The site on this target, a response regulator receiver protein from Ktedonobacteraceae, posed a problem of mixed chemistry. A hydrophobic patch lay between acidic side chains, and at one end a lysine sat among carboxylates. A binder had to cover the nonpolar surface while accommodating the charges around it. All structures and effects described here were predicted, and none was measured.

Target sequence: MWNSNLFSREEHPTTQTILVVEDNSCIGMLLVEVIHEETPYKAILVTDGKQALQLTRSLTPDLFLLDYHLPFMSGLELYDSLHAMKKFSETPALFMSANIPIRELEKRHVCFINKPFELDDMINTIEGLLSRAVVAVTV

Starting binder sequence: SSEERIEELLETMEKSIEEIEELYAQGDLRGARRVAFVLVLYFDVISESVDSDDDDDDFSSRIQEAIERFAFRLFRIFRRLLRRRRR

Folding the sequences together gives this model.
Amino acid sequence: MWNSNLFSREEHPTTQTILVVEDNSCIGMLLVEVIHEETPYKAILVTDGKQALQLTRSLTPDLFLLDYHLPFMSGLELYDSLHAMKKFSETPALFMSANIPIRELEKRHVCFINKPFELDDMINTIEGLLSRAVVAVTV
Amino acid sequence: SSEERIEELLETMEKSIEEIEELYAQGDLRGARRVAFVLVLYFDVISESVDSDDDDDDFSSRIQEAIERFAFRLFRIFRRLLRRRRR
């Protein structure tokens, strides 16, 4: 008689991680603080695409929150580089931009949100993206 | 003029700081953070717009410095508001 199904609920996802790529470190730290205060997710900030690529060699974020305008490498170039990696081919991304290149983002089927946006809109979008990724791992 | 628009923006940003402080004083920490978050996004949009101006490096530098000072003020406000509730 093994009835441990009540404890099978500990199959809850481990703490999910959001990689925030934002070149202004003060603004990026505010984003991280808001995510930590308003969600159960962990957020990690990097300030350019090179740092993002380097960090993802040892970290596997569950979502990329990308500013579209980044120094040296656009957020779109960063997205393409990340999604060319097998471990991130299905990892959701959310772009933040004031001037969305709609055609480029639609070609990639990637989510975006226009600046300025409300906190609830960002949180709901992030939660939706992360929920779909979790469900998609079922058989 | 663009200088007049920047001055209006800075005044609006100061008023938003006052709103954040009022919400904090009322115990509405979540409201204060929400105002601060939106304000930071406006700063970010404006910073992107100003950086594309012509040869006025002095004007861009002053605006960028103002944005960075304001972001530091917001960051310090957020740290105070959190009060290390995750202590």

The 87-residue minibinder laid its second helix across the patch, formed by target Ile27, Leu30, Leu31, Val34, Phe117, Leu119 and Met122. Its third helix and the following loop flanked the target helix running from Cys26 to Glu38. All mutations were in the binder, and each mutant was compared with the current lead, initially the starting design.

## Positions 37, 41 and 72

Phe37Ala/Leu41Met/Phe72Ala ranked about level with the start and was not kept. In helix 2, binder Phe37 had reached target Leu31, Val34, Phe117, Leu119 and Met122, whereas alanine reached only Leu119. Binder Met41 retained leucine's contacts with target Pro116 and Phe117, while Ala72 in helix 3 lost target Cys26. The contacts did not explain why so much lost packing cost so little.

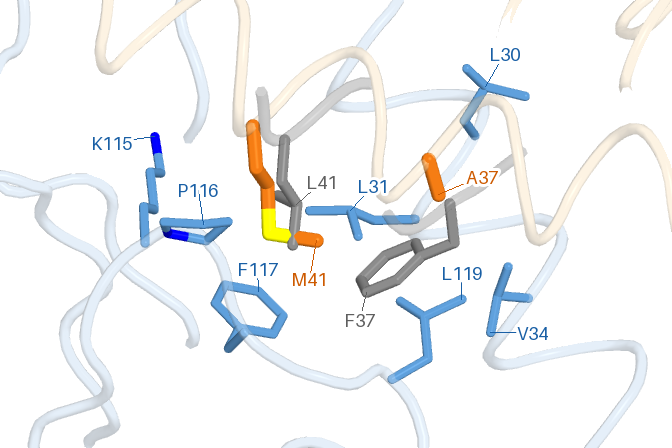
Phe37Ala and Leu41Met near target Leu31, Val34, Pro116 and Phe117, with old side chains gray, new ones orange and target residues blue. Only one of the repeated predictions is pictured each time, with dashes for its possible hydrogen bonds; the discussion ignores those that don't recur across predictions.

## Position 72

Phe72Asp left computed binding essentially unchanged, and the start remained the lead. The aspartate gave up the ring's contact with target Cys26 and found no stable partner, suggesting that this helix 3 position contributed little.

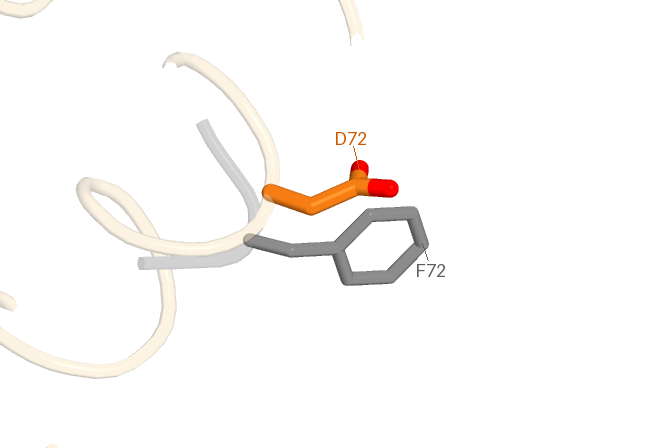
Phe72Asp, with the old binder overlaid on the new pose and no target residue near enough to draw.

## Position 78

Phe78Val was predicted to strengthen binding and became the current lead. In helix 3, phenylalanine had rested on target Leu30 and Val34, while valine met Cys26 and Leu30. Binder Arg33, Arg34 and Leu82 gained packing against target Leu30, Glu38 and Met29, respectively, although binder Arg85 lost its salt bridge to target Glu37. The smaller side chain may have let its neighbours settle closer.

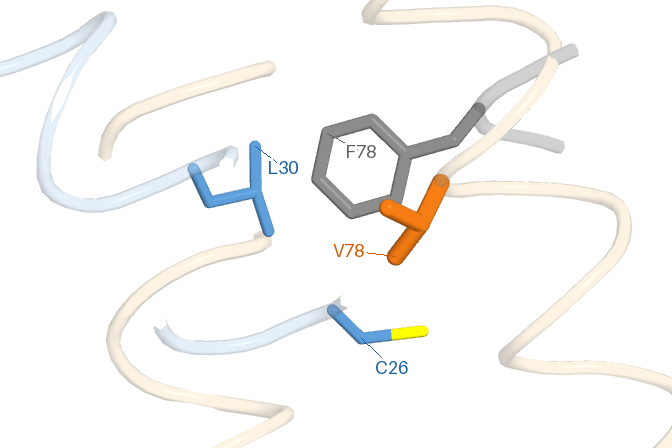
Phe78Val beside target Cys26 and Leu30, with the old binder overlaid on the new pose.

## Positions 34 and 40

Arg34Lys/Val40Met was comparable to the lead by the score and was set aside. In helix 2, lysine kept the salt bridge to target Asp120 but lost Glu38 and Leu119, and methionine added target Cys26 to valine's Ile27 and Leu30. The pose shifted, with binder Arg30 pairing with target Asp120 and binder Arg33 moving from target Glu33 and Glu37 to Glu38. These flexible arginines plausibly compensated.

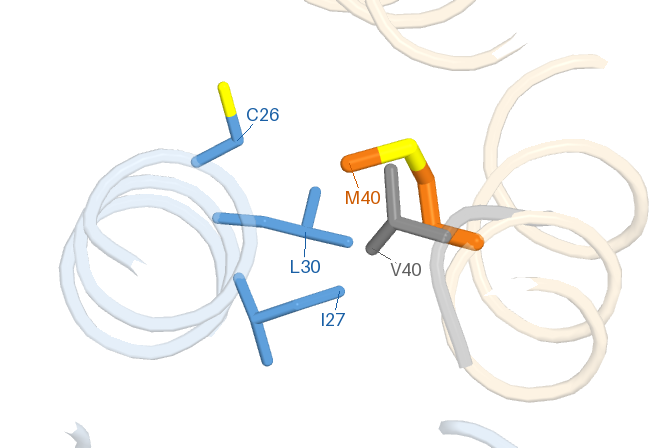
Val40Met against target Cys26, Ile27 and Leu30.

## Positions 41, 78 and 82

With Leu41Tyr/Val78Leu/Leu82Met, computed binding went down, and the lead stood. Binder Tyr41 touched the same target residues as leucine had (Ile27, Lys115, Pro116 and Phe117), and Met82 in the loop likewise kept its partners. Binder Leu78 held target Leu30 but lost Cys26. Extra bulk at 41 or 78 may have fitted poorly, though neither was tested alone.

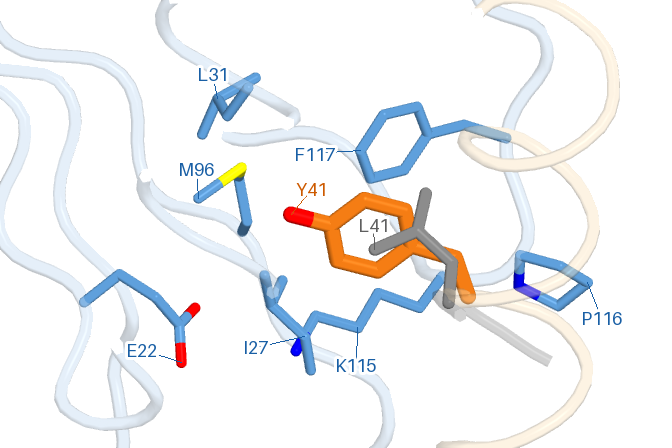
Leu41Tyr among target Ile27, Lys115, Pro116 and Phe117.

## Positions 37 and 44

Phe37His/Asp44Ser ranked far lower and was discarded. It could not be docked with confidence, so its contacts were unknown. In the lead, binder Phe37 had covered the hydrophobic patch, and Asp44, further along helix 2, had formed a salt bridge with target Lys115. A polar ring on the patch, the missing charge or both could have been responsible.

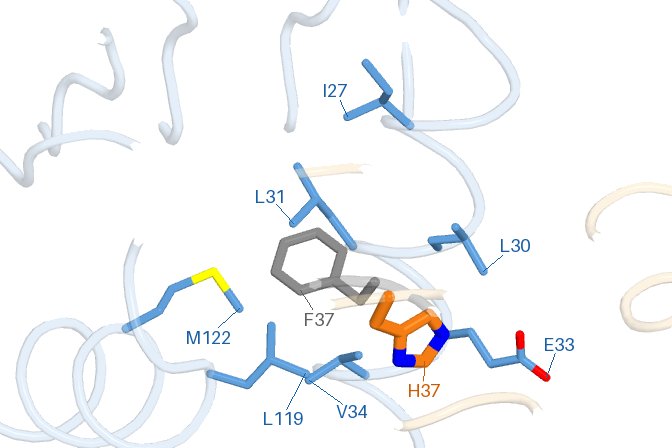
Phe37His with target Leu30, Leu31, Val34, Leu119 and Met122.

## Positions 34 and 75

Arg34Asn/Phe75Tyr made no appreciable difference to predicted binding and was not adopted. Neutral asparagine lost the salt bridges to target Glu38 and Asp120, only grazing Leu119 and Asp120. In helix 3, tyrosine extended the ring's contact from target Cys26 to Met29 and Leu30. The pose shifted, and binder Arg30 and Arg33 again took over target Asp120 and Glu38, suggesting that the arginines could cover for one another.

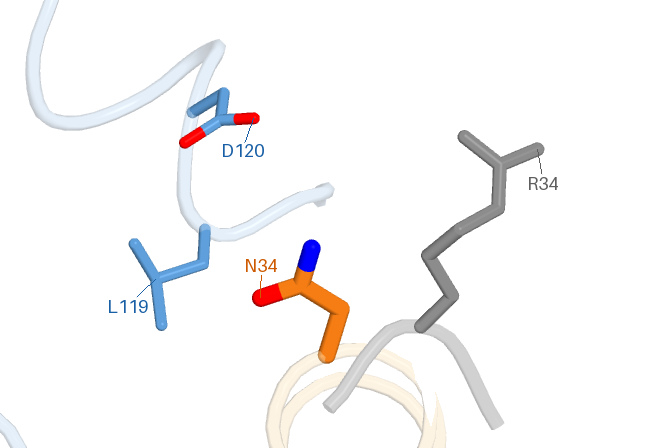
Arg34Asn near target Leu119 and Asp120, with the old binder overlaid on the new pose.

## Positions 38, 41 and 85

Val38Leu/Leu41Met/Arg85Leu was superior by the score and replaced the lead. In helix 2, valine had only brushed target Phe117, but the longer leucine packed against Glu118, which binder Phe37 now reached too. Binder Met41 kept target Pro116 and Phe117 while releasing Ile27 and Lys115. In the loop, binder Leu85 grazed target Glu37, where arginine had held no lasting contact. Binder Arg33 also moved onto target Glu38 and Leu119. Better coverage of the target loop around Glu118 was a plausible cause, but no mutation was isolated.

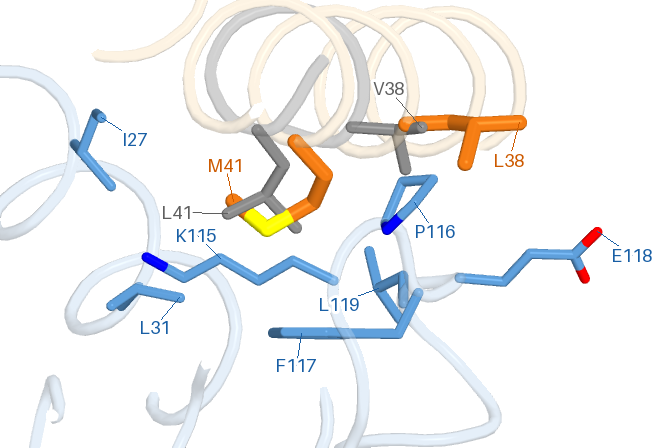
Val38Leu and Leu41Met along target Pro116, Phe117 and Glu118.

## Positions 38, 79 and 85

Leu38Ala/Arg79His/Leu85Asn was predicted to weaken binding greatly and was dropped. Binder Ala38 no longer reached target Glu118, and binder Arg33 left target Leu119. The other changes were peripheral: His79 in helix 3 lost a faint contact with target Cys26, and Asn85 skimmed target Glu37 as leucine had. Shortening residue 38 therefore seemed the likeliest cause.

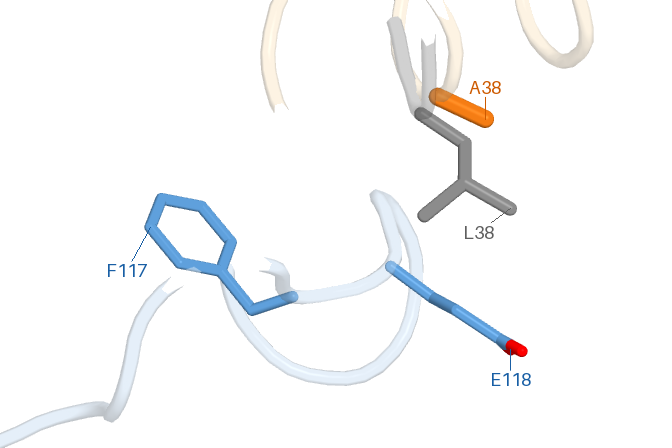
Leu38Ala opposite target Phe117 and Glu118.

## Positions 44 and 75

Computed binding fell sharply with Asp44Val/Phe75Leu, leaving the lead in place. Binder Val44 still packed against target Ile27 and Lys115 but could not form the salt bridge, and binder Leu75 lost target Cys26 and Ile27. Removing a negative charge from beside target Glu22 and Asp67 might have relieved repulsion, but any relief was apparently outweighed.

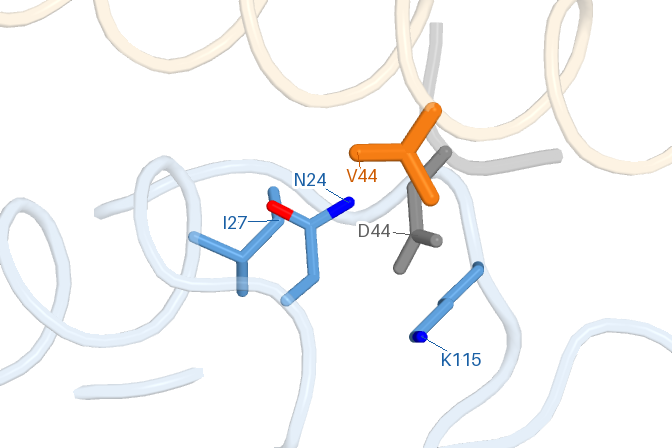
Asp44Val beside target Asn24, Ile27 and Lys115.

## Positions 37, 44 and 65

Phe37Ala/Asp44Gln/Glu65Ala was far inferior by the score and was rejected. Binder Ala37 retained only target Leu30 and Leu119, and binder Leu38 lost target Glu118. Glutamine replaced the salt bridge to target Lys115 with a neutral hydrogen bond. Position 65 in helix 3 had no steady contact before or after, which pointed to the helix 2 changes, although alanine at 37 had been tolerated in the first mutant.

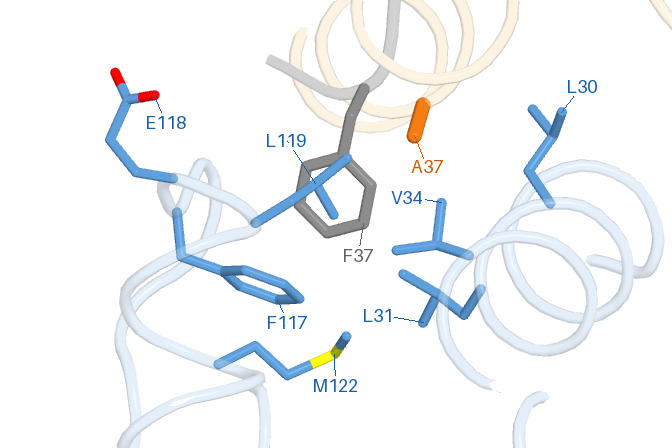
Phe37Ala facing target Leu30, Leu31, Val34, Phe117 and Leu119.

## Positions 41 and 85

Met41Ile/Leu85His ranked lower, so the lead was retained. Binder Ile41 added target Lys115 to Pro116 and Phe117, but neighbouring binder Val40 lost target Ile27. Binder His85, like leucine, scarcely met target Glu37. Isoleucine, branched close to the backbone, may have fitted less easily than flexible methionine.

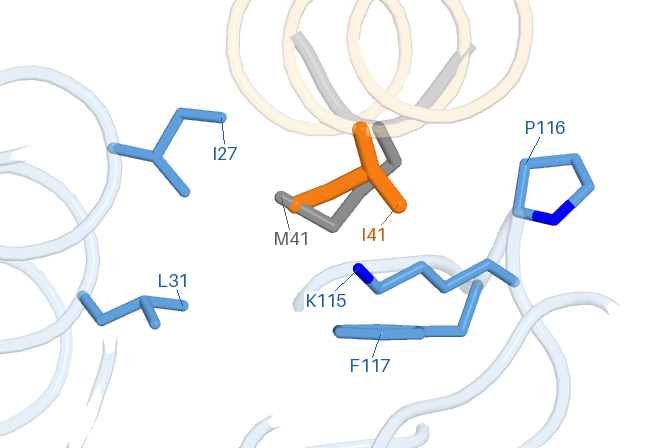
Met41Ile against target Lys115, Pro116 and Phe117.

## Positions 33 and 38

Arg33Asn/Leu38Ile was predicted to weaken binding and went no further. In helix 2, asparagine lost arginine's salt bridge to target Glu38 and its packing on Leu119. Isoleucine only brushed target Pro116, Phe117 and Glu118, where leucine had packed against Glu118. Binder Arg30 gained salt bridges to target Glu37 and Glu38, apparently without making up for the lost packing.

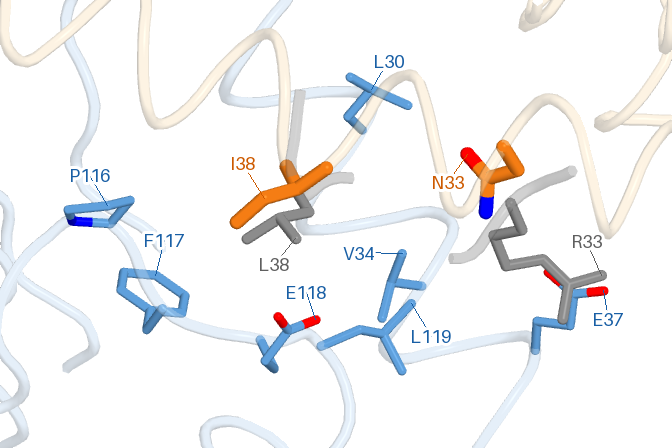
Arg33Asn and Leu38Ile near target Val34, Glu37, Phe117 and Glu118.

## Positions 37, 40 and 48

For Phe37Ala/Val40Leu/Glu48Ala, computed binding went down steeply, and the lead was unchanged. Binder Ala37 again left most of the patch, with Leu38 losing target Glu118. Binder Leu40 kept target Ile27 but traded Leu30 for Cys26. Further along helix 2, Ala48 gave up glutamate's salt bridge to target Lys115. Hydrophobic and ionic contacts were lost together, so their shares could not be separated.

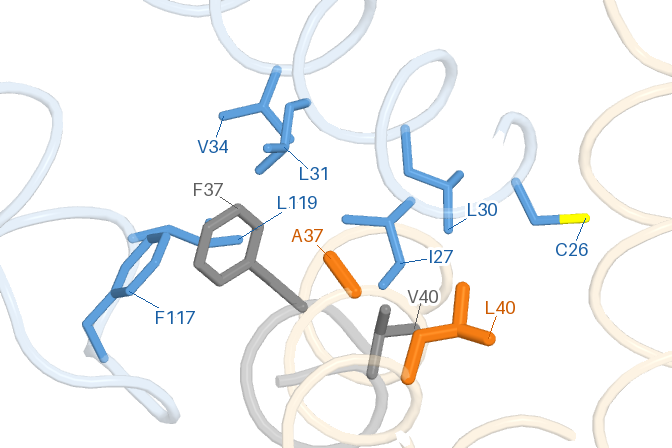
Phe37Ala and Val40Leu near target Cys26, Ile27, Leu30 and Phe117.

## Positions 37, 75 and 86

Phe37Leu/Phe75Leu/Arg86Gln ranked alongside the lead without displacing it. Binder Leu37 packed against target Ile27, Leu30 and Leu31, a smaller footprint than the ring's. Binder Leu75 only grazed target Cys26, and Gln86 in the loop lost faint contacts with target Met29 and Glu33. An aromatic ring was thus not essential at 37 here. The tolerance of Leu75 also suggested that Asp44Val had driven the earlier drop with Asp44Val/Phe75Leu.

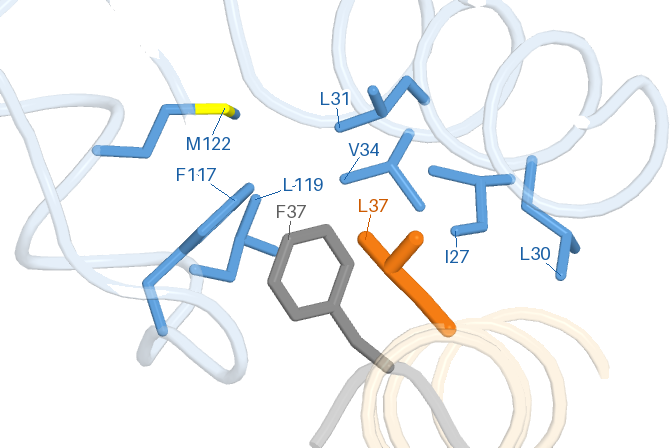
Phe37Leu among target Ile27, Leu30, Leu31 and Val34.

## Positions 42 and 48

Tyr42Phe/Glu48Ala was inferior by the score and was not carried forward. In helix 2, phenylalanine preserved tyrosine's packing on target Pro116, whereas alanine lost the salt bridge to target Lys115. Binder Glu48 therefore appeared useful despite lying near the like charge of target Asp67, though a role for the tyrosine hydroxyl was not excluded.

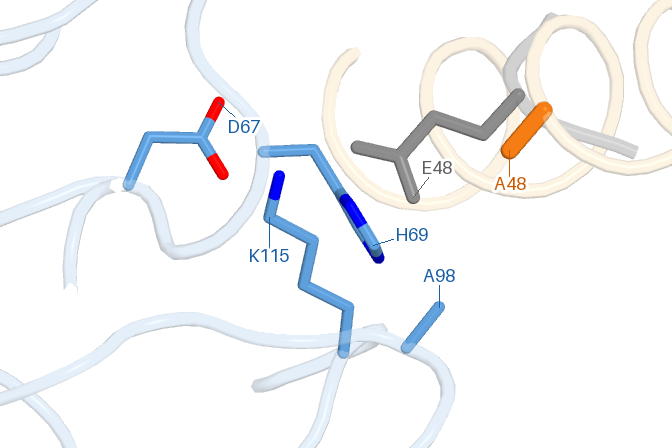
Glu48Ala near target Asp67, His69, Ala98 and Lys115.

## Positions 37 and 44

Phe37Ala/Asp44Glu ranked far below the lead, which was kept. Binder Glu44 preserved the salt bridge to target Lys115, but Ala37 held only target Leu30 and Leu119. The pose shifted, and binder Arg33 and Leu38 lost target Leu119 and Glu118, respectively. Keeping the charge was thus not sufficient; the missing ring, the longer acid or both may have unseated the helix.

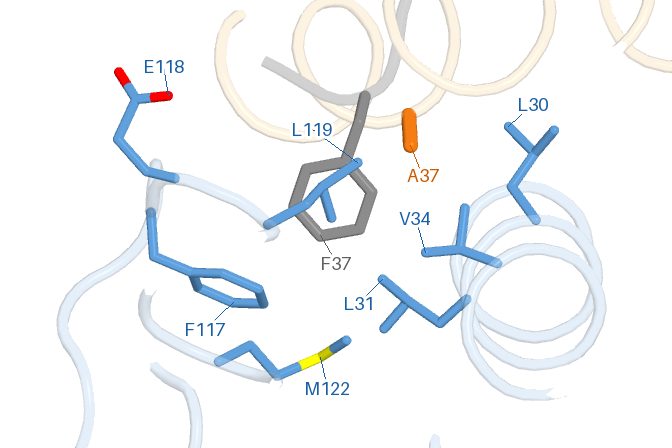
Phe37Ala opposite target Leu30, Val34, Phe117, Leu119 and Met122.

## Positions 42 and 82

Computed binding went up with Tyr42His/Leu82Phe, which became the lead. Binder His42 kept the contact with target Pro116. In the loop, binder Phe82 added target Val34 to leucine's Leu30 and Glu33. Binder Leu38 gained target Phe117, while binder Arg33 lost target Glu38 and Leu119, and binder Val45 lost target Pro116. The larger side chain at 82 plausibly covered more hydrophobic surface, but histidine may also have contributed.

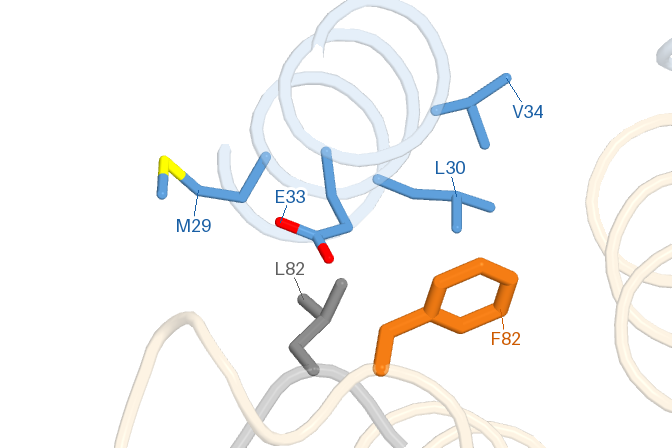
Leu82Phe against target Met29, Leu30, Glu33 and Val34.

## The resulting design

The best design carried Val38Leu/Leu41Met/Tyr42His/Phe78Val/Leu82Phe/Arg85Leu. It ranked far higher than the start, and its interface was predicted with confidence.

Final binder sequence: SSEERIEELLETMEKSIEEIEELYAQGDLRGARRVAFLLVMHFDVISESVDSDDDDDDFSSRIQEAIERFAFRLFRIVRRLFRRLRR

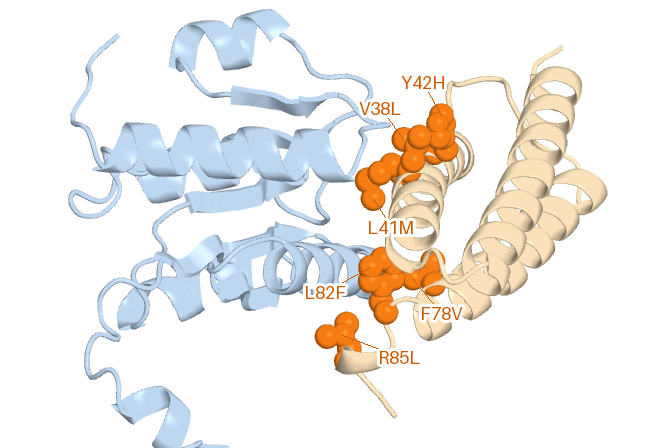
The final complex, with the target pale blue, the binder pale orange and side chains that differ from the start as orange spheres.

## What the predictions favored

Binder helix 2 carried most of the interface. The predictions favored a sizeable hydrophobe at 37, phenylalanine or possibly leucine, over the patch around target Leu30 and Leu31. Alanine there was tolerated once, in the starting background, but accompanied large drops later. Along target Pro116 to Glu118, the preferred combination was binder Leu38, Met41 and a ring at 42, with Val40 and Val45 packing nearby. Alanine or isoleucine at 38, and tyrosine or isoleucine at 41, appeared only in lower-ranked mutants.

Target Lys115 was best served by binder Asp44 and Glu48, despite the neighbouring target acids. Every mutant that replaced either ranked lower, even with glutamate at 44, although each also carried other changes. At the opposite edge, basic residues among binder positions 30, 33 and 34 suited target Glu37, Glu38 and Asp120, with the exact pairings variable.

On the flank, the predictions favored a small hydrophobe at binder 78, the only gain traced to one mutation, and the best design combined it with phenylalanine at 82. Binder positions 72 and 75 looked permissive. The main things to avoid were neutralizing the acids facing target Lys115 and stripping hydrophobic bulk from the middle of binder helix 2.